Fitting a minibinder to L-2-amino-thiazoline-4-carboxylic acid hydrolase

The surface this binder covers is a helical stretch flanked by two loops, where aromatic, methionine and proline side chains lie among polar groups. It belongs to our target, L-2-amino-thiazoline-4-carboxylic acid hydrolase from Reichenbachiellaceae.

Target sequence: MAEYKSFEDNIEAGGNELPIIAMGSLGQNQRKAIIEKHGLNANTGAWNNLQSLLDAMKEVASTIGEMNLFLIGKAIIEGTQFPPMDSLENALRSIDVAYHMNHRKNGQPMFNPNTGQMTEGIGHYKLARYDAENKEALLVCHTPYPAKFEEGLVVQIVRMFKPKDSLFTKVKLDETKETKSNGGDSCTFIINW

Starting binder: MERIDIDEKSAALFKYNYKGKEYFVAVTKDGIYTFSADDPFIKRFFVDKDGKLKVYVLERRRR

In silico complex, binder last:
Amino acid sequence: MAEYKSFEDNIEAGGNELPIIAMGSLGQNQRKAIIEKHGLNANTGAWNNLQSLLDAMKEVASTIGEMNLFLIGKAIIEGTQFPPMDSLENALRSIDVAYHMNHRKNGQPMFNPNTGQMTEGIGHYKLARYDAENKEALLVCHTPYPAKFEEGLVVQIVRMFKPKDSLFTKVKLDETKETKSNGGDSCTFIINW
Amino acid sequence: MERIDIDEKSAALFKYNYKGKEYFVAVTKDGIYTFSADDPFIKRFFVDKDGKLKVYVLERRRR
């Protein structure tokens, strides 16, 4: 099962302030209690054991509601200082690189800028298709993170970087493929703009 | 040695602290470009048609 279970024991997640705290005031006291219960360090620049973070996210979903994971995903992207960028394609391609930049295995960052290697152990966000003509993209998320959190990340990225002539965006979980909630290893998001 | 300009308006550009040194990481459809302020060279990484990671060392364009 691919949600809430780190692929390896020795993975840490870094953070621009813990995902749980990045949400506004709604449910804040419950989220702070969950952070404390799981021993998470909420300070800027801290690193936390990935399984402990995933367990906290699971408790948020089960006790406060799964929509909170979506909002956490949006809030992480909202809090990230992206430079101005006019390419949705490159924003989507960057998710996997940023993902590896923000994780450590055995204390070592999982993206090496000198060799270009991404250390295996956390899966990938793969931009499987980007079709500018038909305004459609497919993003395959093979990670231990819950799909609802990933949906929030993607929704916010698409909203921020959609082409200027687009009037709306759509991000939909592809139910014709495997999903992590239904026992699969990945989820696929269909993105239109 | 080949000189290259990265299109900063379209690239997803990140600052990245790796083992105590600051790097810039520019993600494009043509590859991942990495460099630091102290290095006259840019590295370009991409995966070729056989799935193998390739590295090119490029001279940084001076302003």
């Amino acid at each position: 099962m691919a949600e809430y279970k780190s692929f390896e024991d020795n993975i840490e997640a870094g953070g621009n302030e813990l995902p749980i705290i990045a949400m506004g005031s709604l449910g804040q006291n419950q989220r702070k209690a969950i952070i404390e219960k799981h021993g998470l360090n909420a300070n800027t620049g801290a690193w936390n054991n990935l399984q402990s973070l995933l367990d906290a996210m699971k408790e948020v979903a089960s006790t406060i509601g799964e929509m909170n994971l979506f909002l956490i995903g949006k809030a992480i992207i909202e809090g990230t200082q992206f430079p101005p960028m006019d390419s949705l394609e490159n924003a989507l391609r960057s998710i996997d690189v940023a993902y590896h930049m923000n994780h450590r295995k055995n204390g070592q960052p999982m993206f090496n800028p000198n060799t270009g290697q991404m250390t295996e152990g956390i899966g990938h966000y793969k931009l499987a298709r980007y079709d500018a003509e038909n305004k459609e993209a497919l993003l395959v998320c093979h990670t231990p993170y819950p799909a609802k959190f990933e949906e929030g990340l993607v929704v916010q990225i698409v909203r921020m970087f959609k082409p200027k002539d687009s009037l709306f965006t759509k991000v939909k979980l592809d139910e014709t493929k495997e999903t992590k909630s239904n026992g699969g290893d990945s989820c696929t998001f269909i993105i239109n703009w | 040695m080949e000189r290259i300009d990265i299109d900063e308006k379209s690239a997803a550009l990140f600052k990245y602290n790796y083992k105590g040194k600051e790097y810039f990481v520019a993600v494009t459809k043509d590859g991942i470009y990495t460099f630091s302020a102290d290095d006259p060279f840019i590295k370009r990484f991409f995966v070729d048609k056989d799935g193998k990671l390739k590295v090119y060392v490029l001279e940084r364009r001076r302003r």

The binder has 63 residues, so every residue numbered 80 or higher belongs to the target. All structures and binding effects here are computed estimates that experiments would have to confirm. Each mutant is made from, and compared with, the working design, meaning the best so far.

With K9S, F14L and K43E, interaction with the target is predicted to be strongly disfavoured. F14, on the binder's first strand, spans the target's F82, S94, A98 and M101. The smaller leucine gains V97 but loses F82 and S94. E43 also gives up a hydrogen bond to the N114 backbone, so the blame may be shared. S9 keeps the backbone bond to D86.

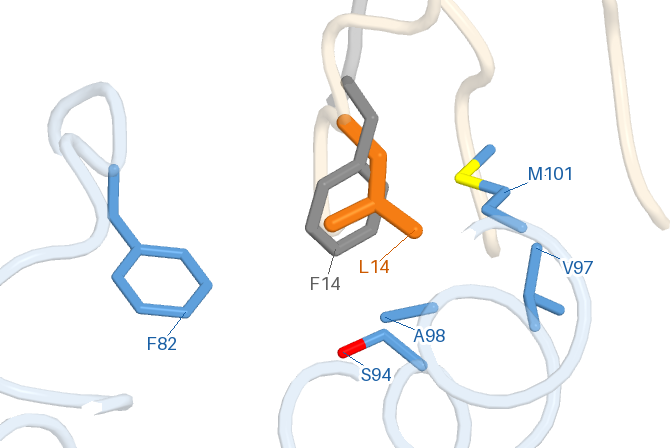
F14L is shown with target F82, S94, V97, A98 and M101, with the old side chain gray, the new one orange and target residues blue. These views use one predicted model apiece and draw its polar contacts as dashes; the text counts only contacts that most of the models share.

Carrying S10N and F35Y, the binder is predicted to bind more strongly, and this mutant becomes the working design. Loop residue 10 keeps its backbone hydrogen bond to N90, and neither ring at 35 steadily touches the target. Binder I32 gains packing against F111, but the contacts do not reveal which replacement helps.

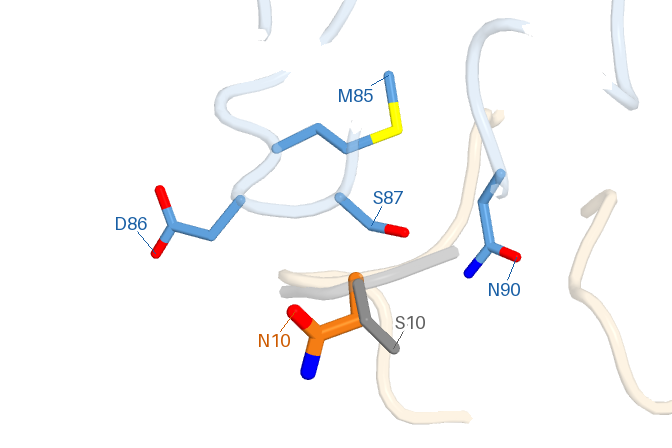
S10N is shown with target M85, D86, S87 and N90.

L13R with K19E strengthens predicted binding, and both are carried forward. Residue 13 still rests on P83, and residue 19 still hydrogen-bonds to Q108. Nearby, binder Y16 now reaches P109 and Y18 bonds to Q108, suggesting an indirect improvement in the fit to this target loop.

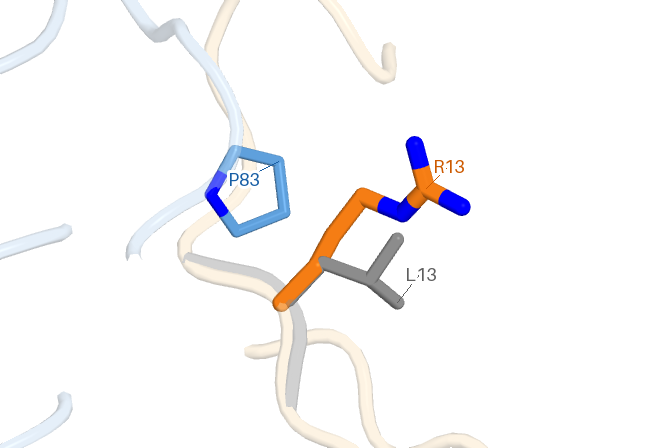
L13R is shown with target P83.

Under R3V, K9A and T34V, the modelled interaction is strongly disfavoured. On the third strand, T34 lies against F111 and P113 and hydrogen-bonds to the P113 backbone. Valine has nearly the same shape and keeps the packing, but lacks the hydroxyl for that bond. This is a plausible cause, although A9 also loses D86. Position 3 stays off the interface.

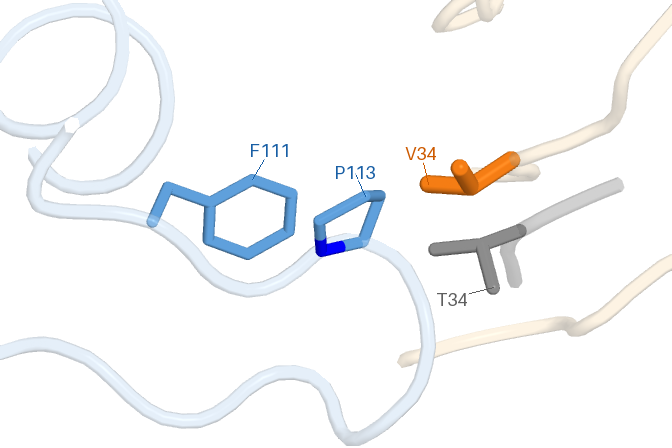
T34V is shown with target F111 and P113.

With T34F and F45Q, the binder is expected to bind far more weakly than the working design. F34 spreads across P113 through G116 but loses F111 and the bond to P113. F45, on the fourth strand, covers that same stretch in the working design, whereas glutamine reaches only G116. Its new backbone bond there apparently cannot compensate.

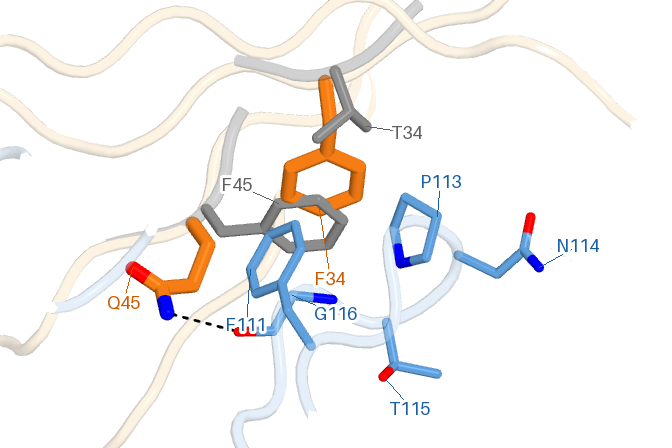
T34F and F45Q are shown with target F111 and P113 through G116.

Y18H with T28Y greatly weakens predicted binding. Y18, on the first strand, hydrogen-bonds to both Q108 and N112. Histidine still lies against P109, N112 and P113 but makes neither bond, probably because it is shorter. Binder E19 loses its Q108 bond too, while residue 28 only grazes N90 and R93 in either form.

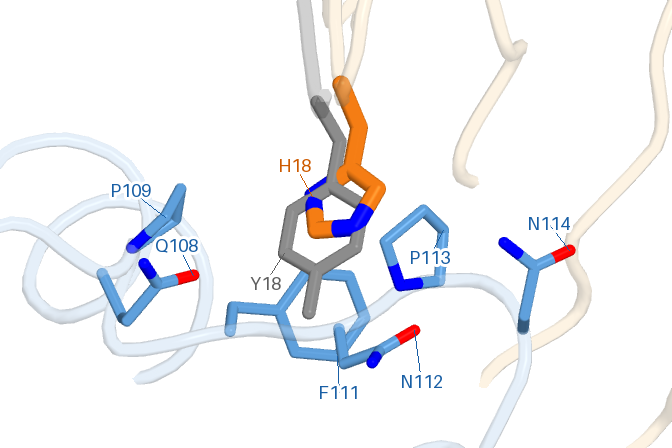
Y18H is shown with target Q108, P109, N112 and P113.

For K9F and T34L, the computed interaction is strongly disfavoured. Leucine keeps contact with P113 but loses F111 and, like valine, cannot supply threonine's hydrogen bond. F9 loses D86, so again we cannot separate the two positions.

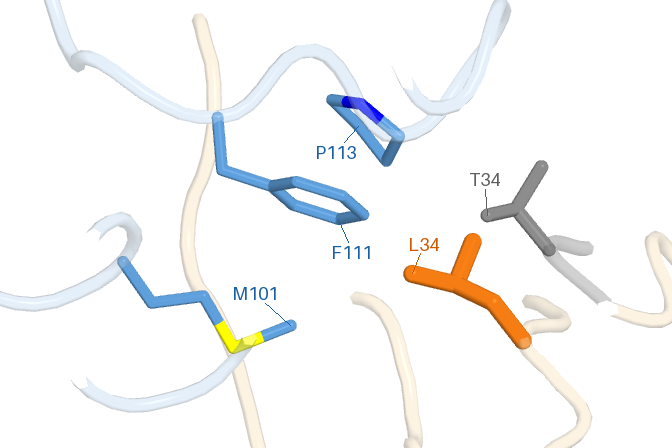
T34L is shown with target M101, F111 and P113.

Carrying N10Q and F45V, the binder has lower predicted affinity than the working design. Of the stretch from P113 to G116, valine touches only G116, which suggests that the ring's breadth matters. Q10 keeps the backbone bond to N90 but loses contact with S87.

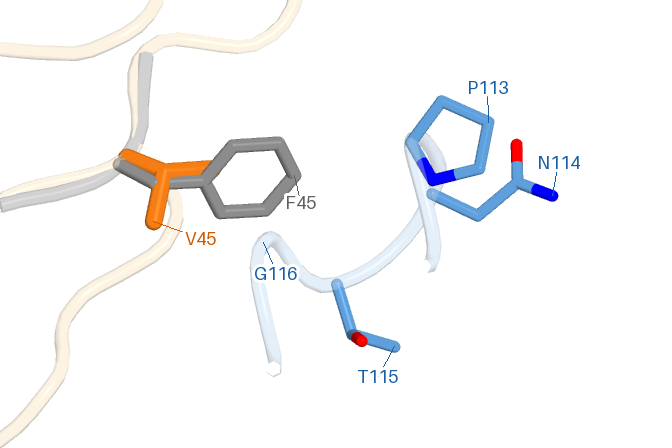
F45V is shown with target P113, N114, T115 and G116.

A12R, K43R and L53D together weaken modelled binding. R12 meets only M85, as alanine does, and R43 loses the bond to the N114 backbone. On the fifth strand, a short, charged aspartate abandons leucine's packing against G116 and Q117. Either loss could contribute.

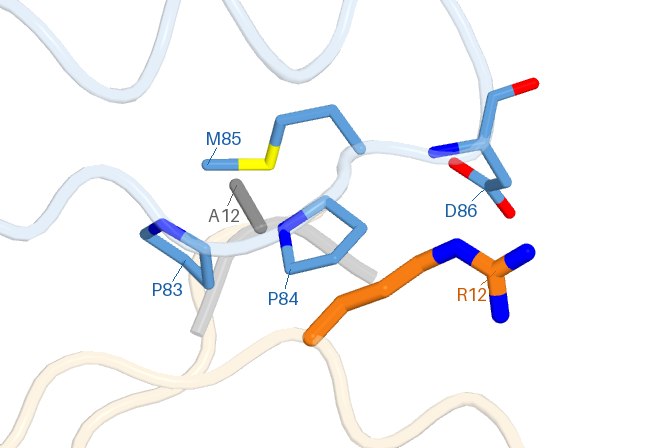
A12R is shown with target P83 through D86, with the old binder laid onto the new pose.

With K9Q, R13K and T34Y, interaction is predicted to be strongly disfavoured. The working design uses these positions to contact D86, P83, and the pair F111 and P113, respectively. Tyrosine may be too bulky for threonine's place, but this mutant cannot be placed reliably on the target, so we have no new contacts to interpret.

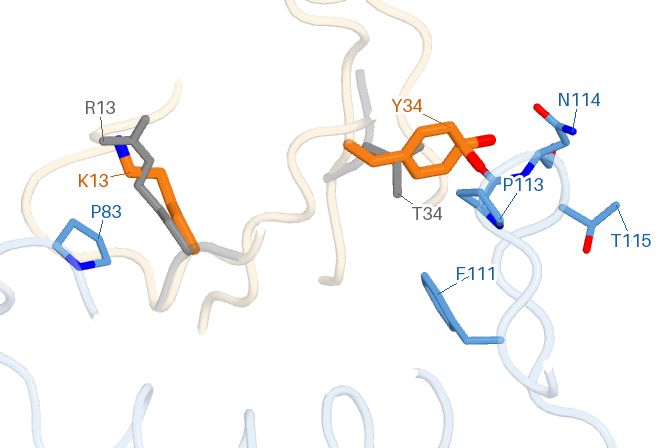
T34Y and R13K are shown with target P83, F111, P113, N114 and T115.

The mutant with A12T and K29G is expected to bind more weakly than the working design. T12 adds P83 to its M85 contact, while binder R13 loses P83. Glycine at loop position 29 retains the backbone bond to N90 but has no side chain to lay against E89 and R93, and it may also loosen the loop.

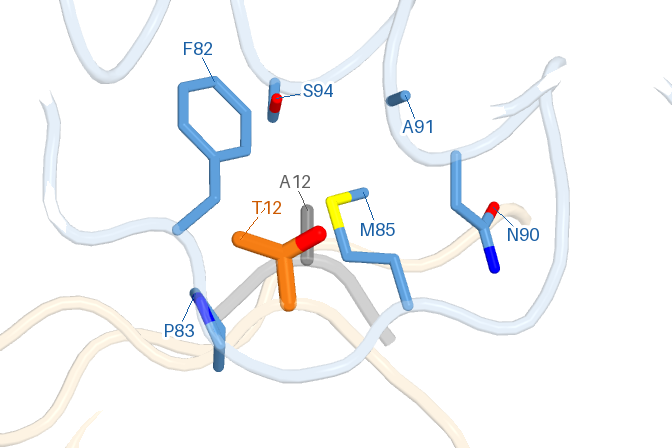
A12T is shown with target F82, P83, M85, N90, A91 and S94.

R3E, E8R and Y56R strengthen predicted binding, and all three enter the working design. None of the new side chains steadily touches the target, and the old E8 only brushes P84. However, binder N10 now packs against M85 and hydrogen-bonds to both the backbone and side chain of D86, while K9 loses its bond there. The rearranged charges may act indirectly, by settling this binder loop differently.

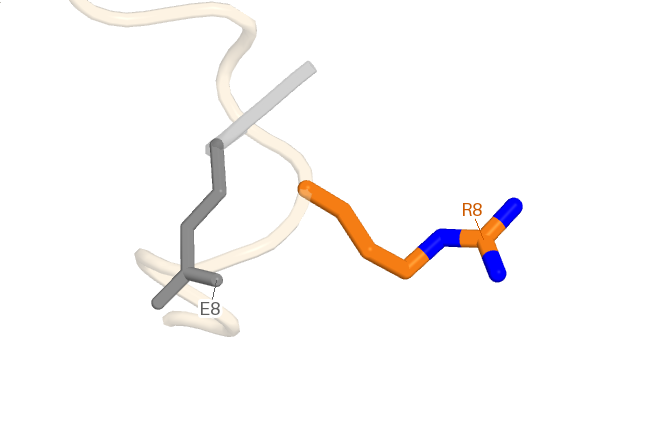
E8R is shown with no target residue close enough to draw.

Under A12V, Y23W and V25A, the modelled interaction is disfavoured. V12 extends its contacts to N90, A91 and S94. On the second strand, though, W23 loses tyrosine's hydrogen bond to N114, and A25 leaves F111 and scarcely reaches M101. Extra contact in one place need not repay losses in another.

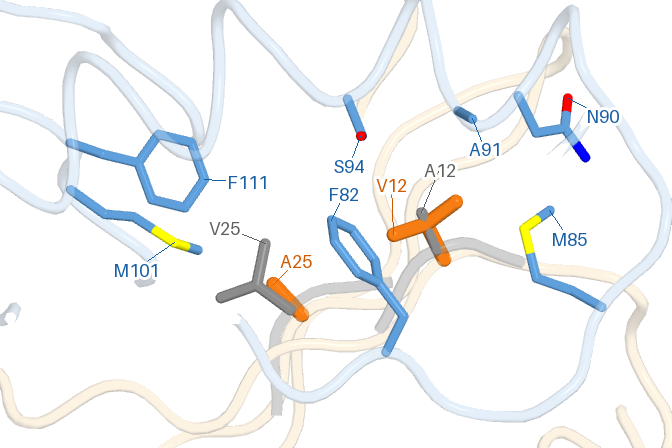
A12V and V25A are shown with target F82, M85, N90, A91, S94, M101 and F111.

Carrying R13Y, Y16L and V27L, the binder is predicted to bind far more weakly than the working design. Y16 bridges the target's helix and loop, touching M101, P109, F111 and P113 and bonding to the F111 backbone. Leucine keeps only the prolines. Y13 also loses P83, L27 trades R93 and S94 for M101, and binder N10 loses its D86 bonds, so there are several possible causes.

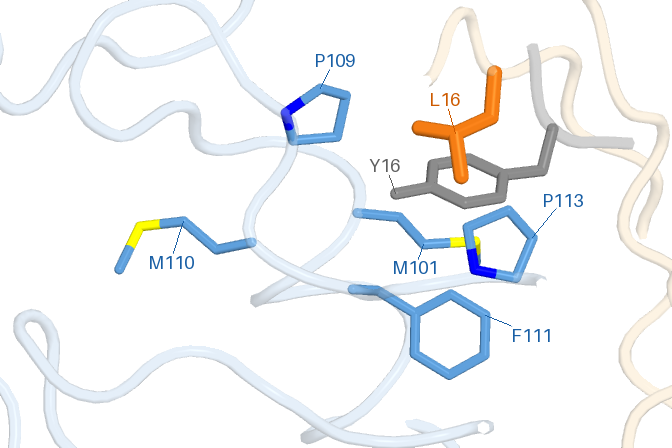
Y16L is shown with target M101, P109, M110, F111 and P113.

N10Y, Y23V and F45L greatly weaken computed binding. Y10 exchanges the bonds to D86 and N90 for one to the P84 backbone, V23 loses the N114 bond, and L45 meets F111 instead of P113 through G116. The whole binder shifts, perhaps because its hold on both target loops changes at once.

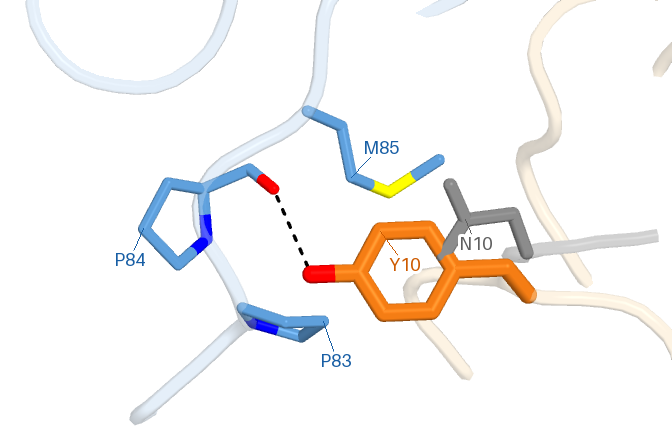
N10Y is shown with target P83, P84 and M85, with the old binder laid onto the new pose.

With N10D and Y18F, interaction is predicted to be disfavoured. F18 preserves tyrosine's packing but, lacking the hydroxyl, loses the bonds to Q108 and N112. D10 loses M85 and its bonds to D86, plausibly because a carboxylate lacks the amide's donor group and repels another aspartate.

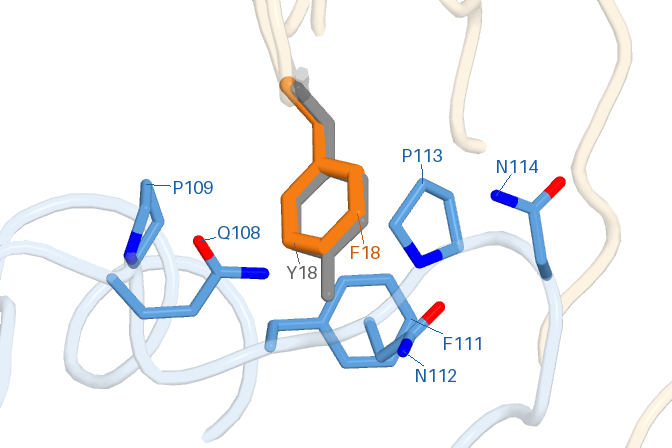
Y18F is shown with target Q108, P109, N112 and P113.

Carrying E19K and L53Q, the binder roughly matches the working design in predicted affinity, and the replacements are not kept. K19 still bonds to Q108, while Q53 only skims Q117. Binder Y16 loses P109 and Y18 loses Q108, so these contacts, like leucine's packing at 53, seem relatively dispensable.

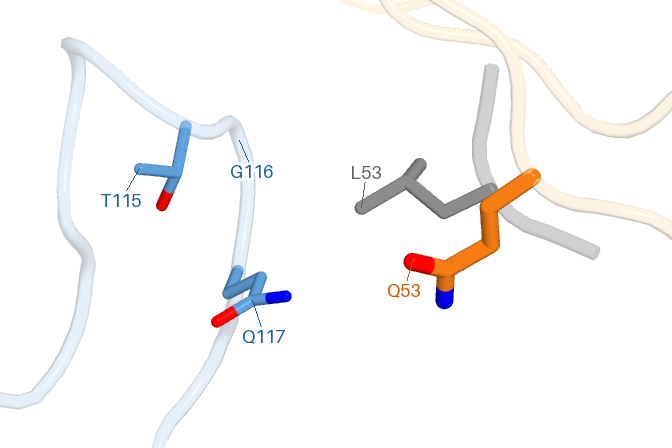
L53Q is shown with target T115, G116 and Q117.

R13E, F14Y and Y18H greatly weaken predicted binding. Y14 gains a hydrogen bond to S94 but loses T80, E13 hardly reaches P83, and binder N10 loses its D86 bonds. H18 again bonds to neither Q108 nor N112. Both mutants containing it fare badly, although neither tests it alone.

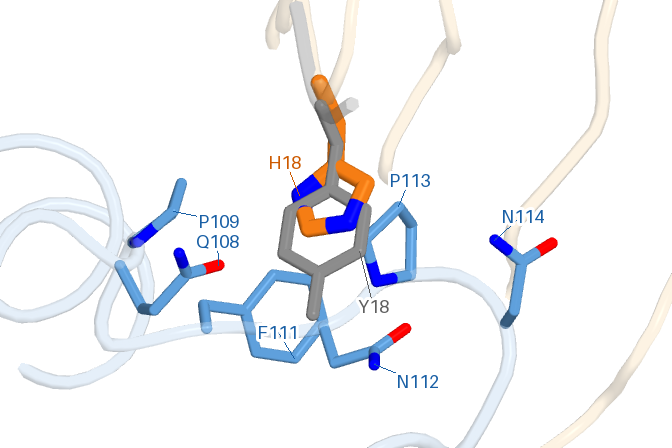
Y18H is shown with target Q108, P109 and F111 through N114.

The best design overall therefore carries R3E, E8R, S10N, L13R, K19E, F35Y and Y56R. It is predicted to bind far better than the starting binder, through a confidently modelled interface.

Final binder: MEEIDIDRKNAARFKYNYEGKEYFVAVTKDGIYTYSADDPFIKRFFVDKDGKLKVRVLERRRR

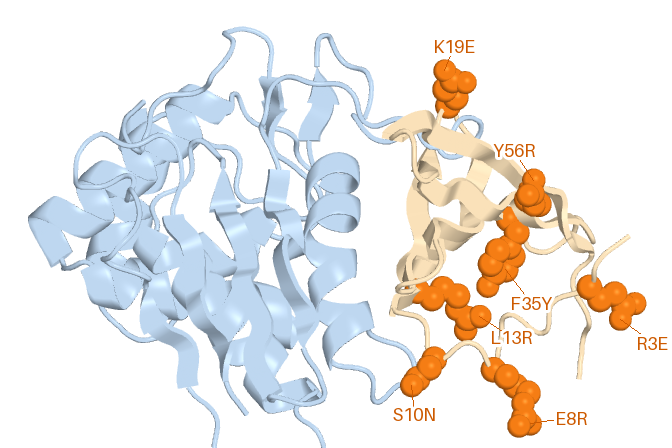
The final complex is shown with the target pale blue, the binder pale orange and side chains that differ from the start as orange spheres.

What does this target want? Because replacements always come in groups, the lessons for single positions are inferences. Over the target's helix, the predictions favour a hydrophobic face made of binder F14, V25, V27 and I32. Along the target loop from Q108 to Q117, they favour broad rings and well-placed hydroxyls: tyrosines at 16, 18 and 23 bonding to F111, N112 and N114, phenylalanine at 45, and a small threonine at 34 bonding to the P113 backbone. At the edges they favour a neutral amide at 10 facing D86, with alanine at 12, arginine at 13 and lysines at 29 and 43.

The predictions argue against shrinking the central hydrophobic side chains, removing those hydroxyls, or putting a large residue at 34. They favour leaving that core intact while adjusting polar and charged residues at the rim of the interface and beyond it.